The starting design is a 63-residue minibinder with three helices, set against a bacterial DUF3841 domain-containing protein.

Target sequence: MNKIEGILDKSDYEDYWDFINFHIDGYWLDEKLDEIYPNNMYKGLIPTLVYWMEQEDEKAIVWKRILPDENETTICPILMCPDDNDFSCTLIVAEVRNCGDLIQWKHIGIDKTKKWEAEKVGSTVEWFDKFEELNFSKSDYLTMLETFKQQLPIDKLLIEEHMKEWNDKKMSR

Starting binder sequence: DWLREQQAIFLARIEAWRRAAGNESFADYARRERENNGPFDPDEEGARLERKFLRWLALRKPQ

Predicted starting complex, target first:
């Protein structure tokens, strides 16, 4: 049984505010991917579940697919570029199955979908061959999702204040 | 001046991420988004890009 947590990542290496990040079996997911597949800039990718994701339709897709209905499988975006924060840049997806008491990430890969309609994300995926299937207890998975959810209004207030400050500075010219 | 410099940095960082991943350039992404979402209004596209840039600024820690 794999362990998944949402943990506030306080890394200073990117000059970003802190964010909830995936911590799996004692490792940060983005760092593990970069270790297994070096020279692809996977280190520093951030979860699609953070408030930073800009597009509302893309957010809705992520939150719908991250927890499929029981006995269903989805392909859910889980990591994205920290600067772009949408489906248009590097996008890591997981094949997520809800087995009732277990949630599986059966495969993880990089989305290669060429057609741009948000709902078509995950139509073409290059699956990582060196990353094993992950099996999470449903309780751990739901706790992880709740951690992301609880952070959303906090990050919303912070980001909206900073966006207003920058917009006011632009207008004061 | 400072804002123009930051916007250039923002666009350069996005291009670096896309190139490293083997994905399309930001220019190609912007064109495709216009085509697929029907952005027939250049003023709306400009507003969208400005929001994305301001959001990028808001995500960075102050000096």
């Amino acid at each position: 049984m794999n362990k998944i947590e949402g943990i506030l990542d306080k890394s200073d290496y990117e000059d970003y505010w802190d964010f909830i990040n995936f911590h799996i079996d004692g490792y940060w997911l983005d760092e593990k991917l970069d270790e297994i597949y070096p020279n692809n800039m996977y280190k520093g990718l951030i979860p699609t579940l953070v408030y930073w994701m800009e597009q509302e339709d893309e957010k809705a897709i992520v939150w719908k697919r991250i927890l499929p209905d029981e006995n269903e499988t989805t392909i859910c975006p889980i990591l994205m570029c920290p600067d772009d924060n949408d489906f248009s840049c590097t996008l890591i997806v997981a094949e997520v199955r809800n087995c009732g008491d277990l949630i599986q990430w059966k495969h993880i890969g990089i989305d290669k979908t060429k057609k741009w309609e948000a709902e078509k994300v995950g139509s073409t995926v290059e699956w990582f061959d060196k990353f094993e299937e992950l099996n999470f207890s449903k309780s751990d998975y739901l706790t992880m999702l709740e951690t992301f959810k609880q952070q959303l209004p906090i990050d919303k207030l912070l980001i909206e204040e900073h966006m207003k400050e920058w917009n006011d500075k632009k207008m004061s010219r | 001046d400072w804002l123009r410099e930051q916007q250039a940095i923002f666009l350069a960082r996005i291009e670096a991420w896309r190139r490293a991943a083997g994905n399309e350039s930001f220019a190609d992404y912007a064109r495709r988004e216009r085509e697929n979402n029907g952005p027939f209004d250049p003023d709306e596209e400009g507003a969208r890009l400005e929001r994305k840039f301001l959001r990028w600024l808001a995500l960075r820690k102050p000096q």

The binder's first helix lies along an acidic target loop running from C81 to T90, and its second helix passes the target's W116. The third helix sits between that loop and the target helix bearing H162, M163 and W166, while the binder's tail follows target residues D15 to W17. All structures and effects here are computed rather than measured, with each outcome drawn from a comparison of predicted interfaces. Every step edits the incumbent, meaning the best binder so far.

Would R55G, in the third helix, tighten or loosen the grip on the target?

Result: Loosen it, by prediction. The binder's R55 hydrogen-bonds to the backbone of target Y51 and W52 and rests against target E54 and M163. Glycine removes an awkward approach to the target's positive K59, but it also gives up those side-chain contacts and tends to destabilize helices. These costs may explain why the variant cannot be placed with confidence.

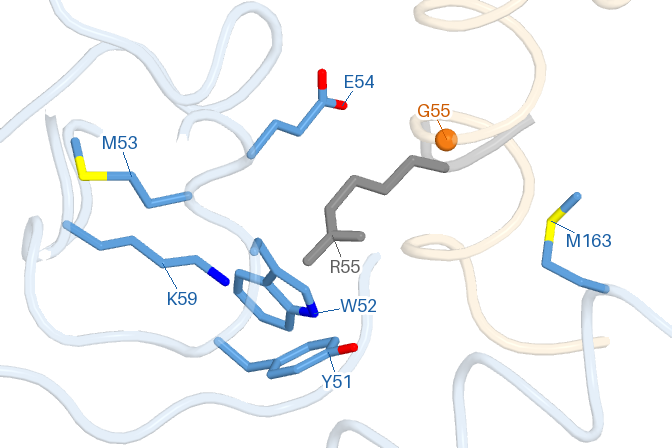
R55G near target Y51, W52, E54, K59 and M163, with the old side chain in gray, the new residue in orange and the target in blue. Throughout, dashed lines are the polar contacts of just the one model drawn; the text counts only contacts that most of the models share.

Does Y29Q, in the second helix, improve complementarity at the interface?

Result: Yes, predicted binding improves. The tyrosine lies against target S88 and W116, whereas the glutamine only grazes S88. Elsewhere, binder W17 gains a backbone hydrogen bond with target T90 and binder L54 meets target M163, while binder N36 leaves target W116. The slimmer side chain may let the binder settle better as a whole. Y29Q is carried forward.

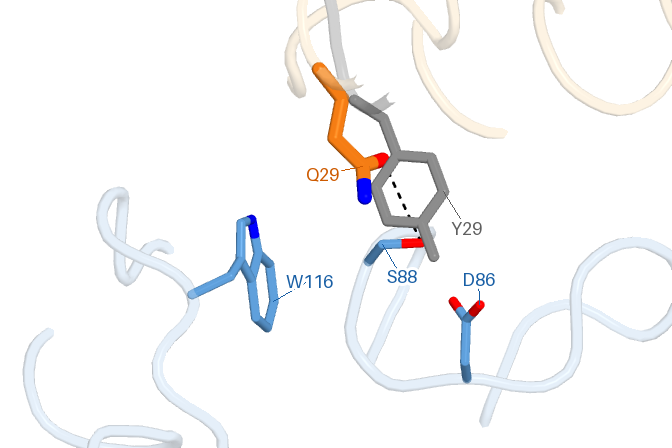
Y29Q beside target D86, S88 and W116.

True or false: the I14A/E50Q variant would outperform the incumbent in binding the target.

Result: False, it is expected to underperform. In the incumbent, I14 on the first helix touches target D84, and E50 on the third forms a salt bridge with target K170. Alanine shortens one side chain and glutamine neutralizes the other, and no reliable bound arrangement emerges. Either loss could be responsible, and the pair does not tell us which.

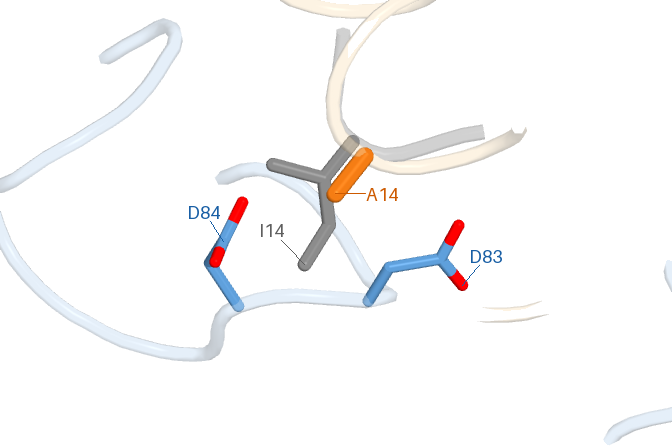
I14A beside target D83 and D84.

How would W17L, in the binder's first helix, change the interaction with the target?

Result: It would weaken it greatly, according to the model. This tryptophan nestles among target M41, G44, L45, C81, P82 and C89 and hydrogen-bonds to target D83. Leucine is hydrophobic too, but has neither the broad ring nor its NH donor. The variant's placement is uncertain, plausibly because leucine leaves the pocket underfilled.

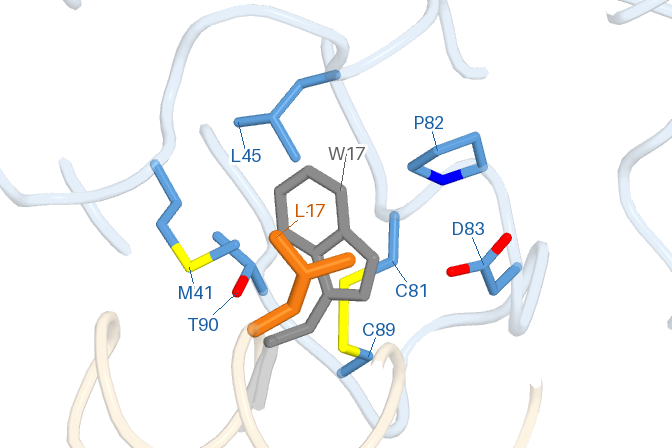
W17L among target M41, L45, C81, P82, D83 and C89.

Does W17I, at the same position, weaken or strengthen the association?

Result: It weakens the predicted association, though less severely than leucine does. Isoleucine branches differently, yet it likewise cannot span the tryptophan's pocket or offer a side-chain hydrogen bond to target D83. With neither variant docked convincingly, contacts cannot explain the gap between them.

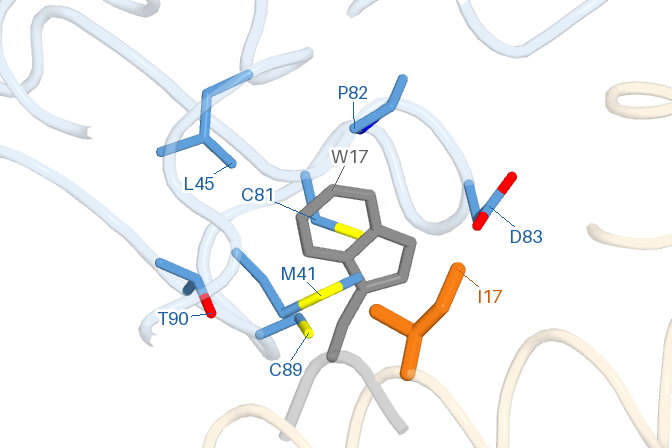
W17I among target M41, L45, C81, P82, D83 and C89.

Would K61H, in the binder's tail, tighten or loosen its hold?

Result: Loosen it, in the model. The lysine stretches along target D15, Y16 and W17, and its backbone pairs with that of D15. Histidine is shorter and mostly neutral, probably a poorer match for a loop that also carries the target's acidic D12 and D18. The variant's position is too doubtful to assign new contacts.

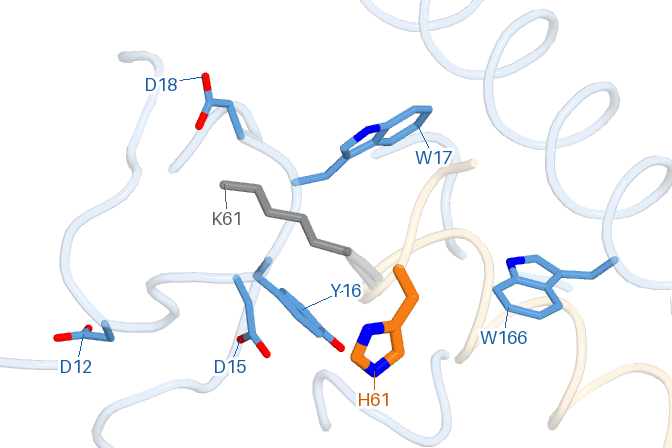
K61H near target D12, D15, Y16, W17 and D18.

Does E24Y, in the loop after the first helix, make the two surfaces fit better?

Result: No, computed binding is essentially unchanged. Neither glutamate nor tyrosine keeps a steady contact with the target, so the ring apparently adds no useful packing. The neighbouring binder N23 loses its hydrogen bond to the backbone of target C89, with no clear net cost. The incumbent keeps E24.

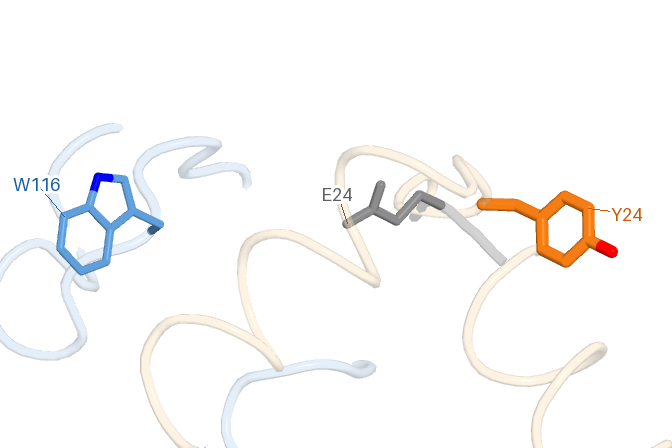
E24Y with target W116.

True or false: K52R, in the third helix, would bind the target better than the incumbent does.

Result: False, it is predicted to bind less well. The binder's K52 forms salt bridges with target E54, D84 and D86. Arginine preserves the charge, yet yields no trustworthy complex. Perhaps lysine's compact ammonium group fits among these carboxylates in a way that the longer side chain with its flat guanidinium cannot.

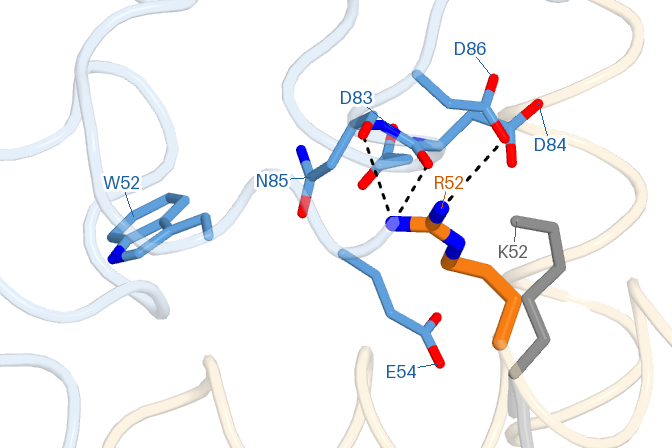
K52R near target E54, D84 and D86.

How would N23R, in the loop after the first helix, affect the interaction?

Result: It would strengthen the modelled interaction by a large margin. Asparagine reaches only the backbone of target C89. Arginine hydrogen-bonds to the backbones of target F87, C89, D111 and T113, lies against S88 and C89, and forms a salt bridge with D111. Its length, donors and charge seem well suited to this gathering of oxygens, enough to outweigh losing the contact of binder L54 with target M163 and the salt bridge of binder R60 with target D15. N23R joins Y29Q in the incumbent.

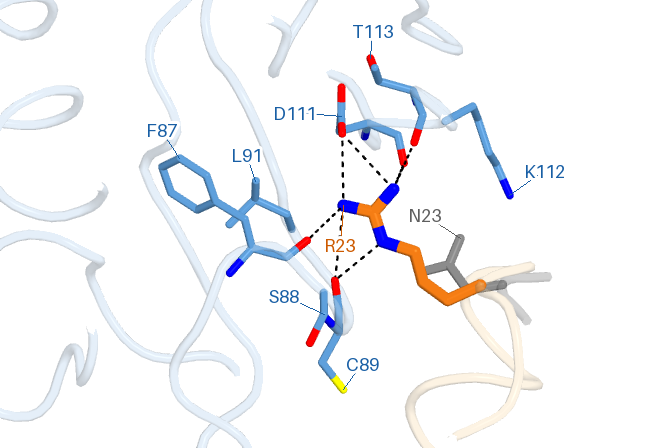
N23R among target F87, S88, C89, D111 and T113.

Does E33L, in the second helix, weaken or strengthen the association?

Result: It does neither, as far as the prediction shows. Neither residue engages the target steadily, and a hydrophobic side chain has little to offer without a surface to cover. Binder R18 and R55 stop touching target S88 and W52, respectively, to little effect. The edit is not kept.

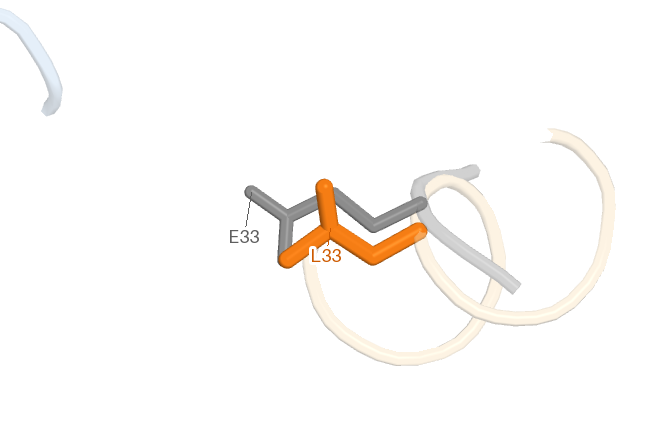
E33L, with no target residue close enough to draw.

Would Q6E, early in the first helix, tighten or loosen the grip?

Result: Likely neither, since predicted binding is about level. Position 6 has no lasting target contact before or after, which may be why an extra negative charge is tolerated against so acidic a partner. Target Y16 trades a hydrogen bond with binder R13 for one with binder W56. Q6 stays.

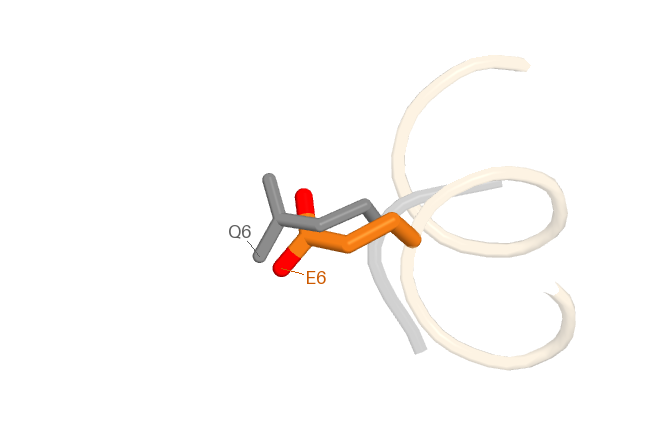
Q6E, with no target residue within drawing range.

Does N36V/A58N, spanning the second and third helices, improve complementarity?

Result: No, predicted binding worsens sharply. Binder N36 has no steady contact, and valine merely brushes target W116. At position 58, asparagine still lies against target H162 and M163 but loses alanine's backbone hydrogen bond with H162. Binder R13 also loses its salt bridge to target E14, binder R23 its bond to the backbone of target D111, and binder L54 its contact with target W166. Crowding at 58 is plausible, but this step isolates neither edit.

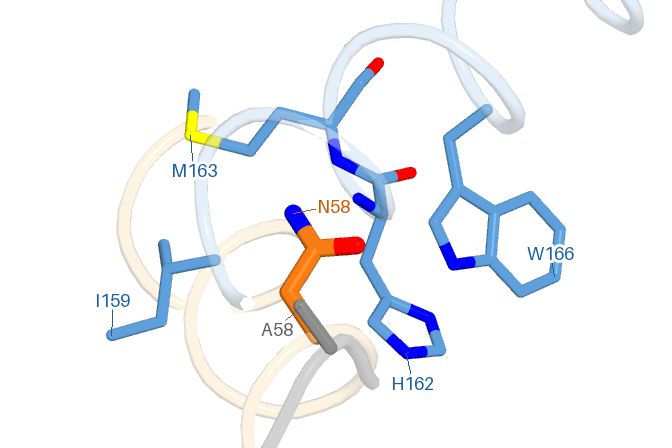
A58N beside target I159, H162, M163 and W166.

True or false: L59F, at the end of the third helix, would outperform the incumbent.

Result: False, the two are expected to tie. Phenylalanine keeps leucine's packing against target W52 and I159 and its backbone pairing with target W17. Contact with target Y16 disappears, along with some interactions elsewhere, including the backbone bond of binder L57 with target W166. The site seems to accept the larger hydrophobe without rewarding it, so L59 remains.

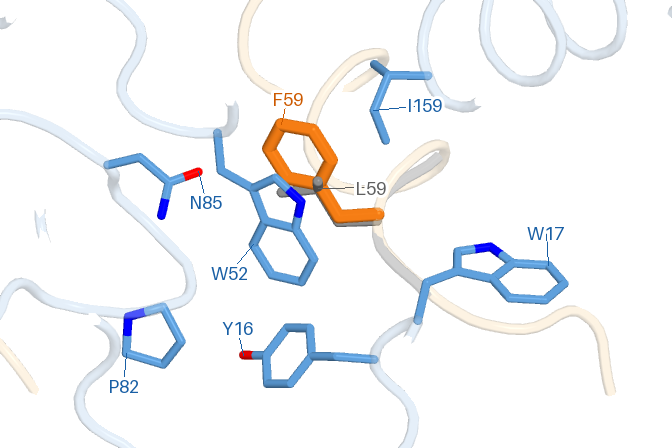
L59F among target Y16, W17, W52 and I159.

How would N36W, in the second helix, change the interaction?

Result: It likely wouldn't change it, judging by the model. Target W116 is nearby, so one might imagine the rings stacking, but the new tryptophan finds no stable contact, just as the asparagine finds none. The incumbent stands.

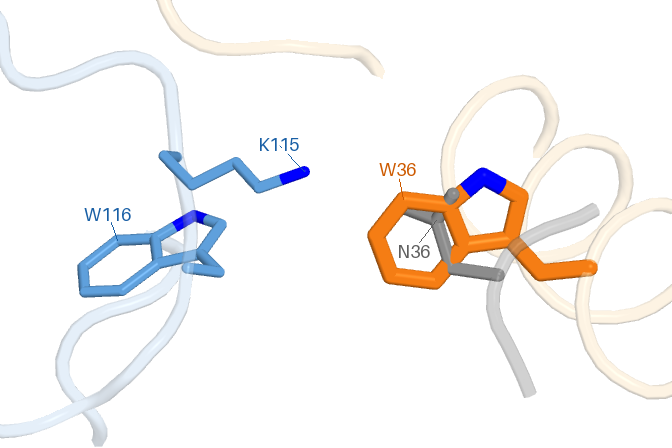
N36W near target K115 and W116.

Does E15N/E45A, in the first and third helices, weaken or strengthen the association?

Result: It strengthens the computed association. Neither position holds a target contact before or after, so direct contacts do not explain the gain. Elsewhere, binder F10 meets target D83, binder K52 bonds to the backbone of target D84, and target Y16 switches its hydrogen bond from binder R13 to binder W56, while binder R23 and R55 lose some packing. Removing two negative charges may ease repulsion from the acidic target, though neither edit can be credited alone. Both enter the incumbent.

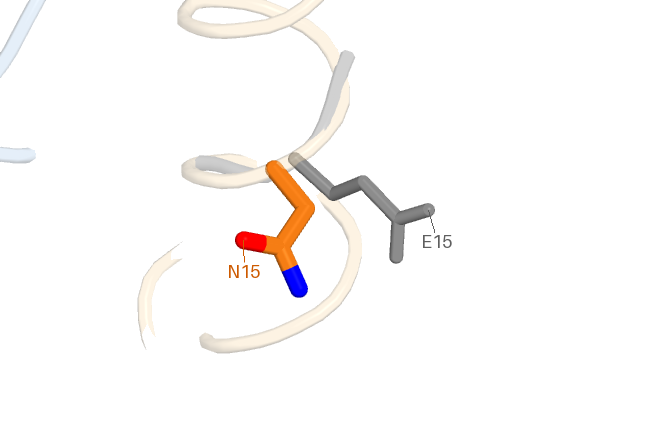
E15N, with no target residue near enough to show.

Would R18E, in the first helix, tighten or loosen the hold on the target?

Result: Loosen it greatly, by prediction. The arginine forms a salt bridge with target D84. Glutamate still touches target C89 but puts a negative charge beside that aspartate, probably turning attraction into repulsion. Binder F10 also leaves target D83, and binder R23 loses its bond to the backbone of target T113.

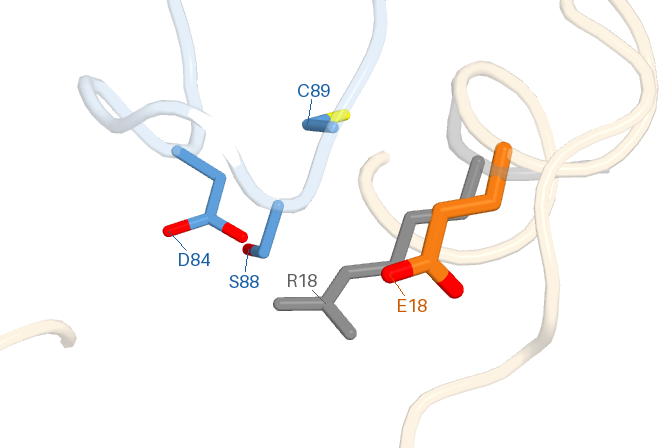
R18E beside target D84, S88 and C89.

Does A58D, in the third helix, improve the fit at the interface?

Result: No, modelled binding becomes far worse. Alanine sits against target H162 and M163, with a backbone hydrogen bond to H162, and aspartate retains only the M163 contact. Other contacts shift in both directions, with the salt bridge from binder R13 to target E14 among the losses. Taken with the variant containing A58N, this suggests that a larger, polar side chain is hard to bury here.

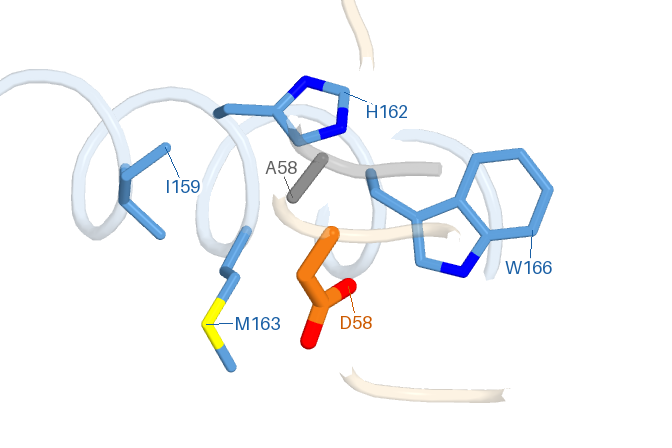
A58D beside target I159, H162, M163 and W166.

True or false: R23N/K61R, in the first loop and the tail, would outperform the incumbent.

Result: False, it is predicted to fall short. Back as asparagine, position 23 keeps only its bond to the backbone of target C89, giving up its packing, the salt bridge to target D111 and the bond to target T113. R61 preserves lysine's salt bridges to target D12 and D18 but no longer touches target Y16. The earlier gain from N23R alone makes the reversal the likely cause, while the effect of K61R by itself is unknown.

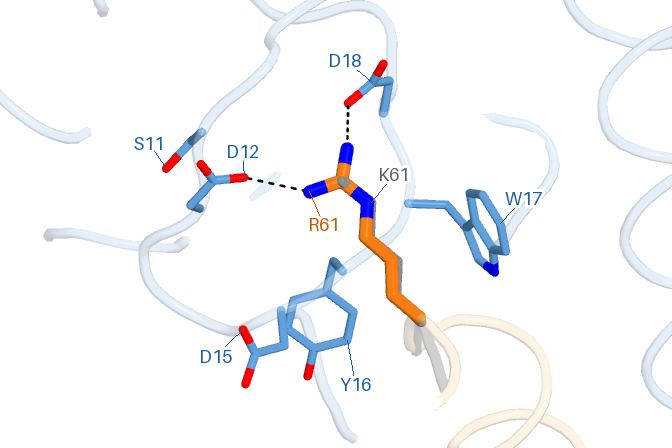
K61R near target D12, D15, Y16, W17 and D18.

The best design overall is E15N/N23R/Y29Q/E45A, which has a confidently modelled interface and is predicted to bind far better than the starting design.

Final binder sequence: DWLREQQAIFLARINAWRRAAGRESFADQARRERENNGPFDPDEAGARLERKFLRWLALRKPQ

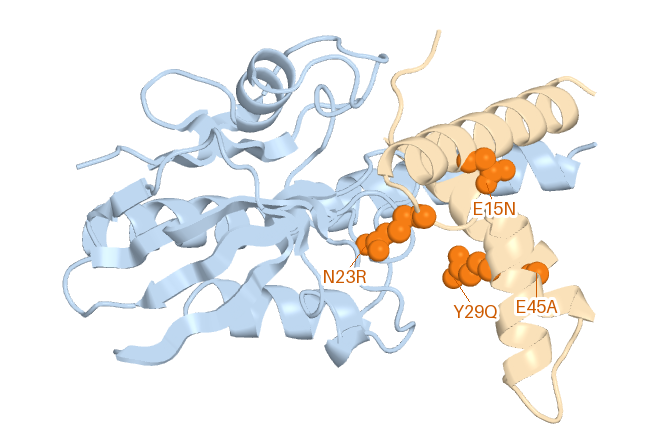
The whole final complex, with the target in pale blue, the binder in pale orange and the side chains that differ from the start as orange spheres.

So what does this target want from a binder? The predictions favor well-placed positive charge: arginine at binder position 23 to reach target D111 and the nearby backbone, arginine at 18 facing target D84, and lysine specifically at 52 among target E54, D84 and D86. They also favor keeping binder R55 against the backbone of target W52, and binder K61 beside target D12 and D18.

For packing, the predictions favor tryptophan at binder position 17, in the pocket between target M41 and the acidic loop, and a small alanine at 58 against the target helix. Binder position 59 accepts leucine or phenylalanine, and 29 does better with glutamine than tyrosine. Binder I14 and E50 appear worth keeping, and E15 and E45 worth neutralizing, although each pair is tested only together.

The changes to avoid, on these predictions, are an acid at binder position 18 or 58, a smaller aliphatic residue at 17, and glycine at 55. Hydrophobic bulk at binder positions 24, 33 or 36, where it makes no steady contact with the target, is expected to bring no gain.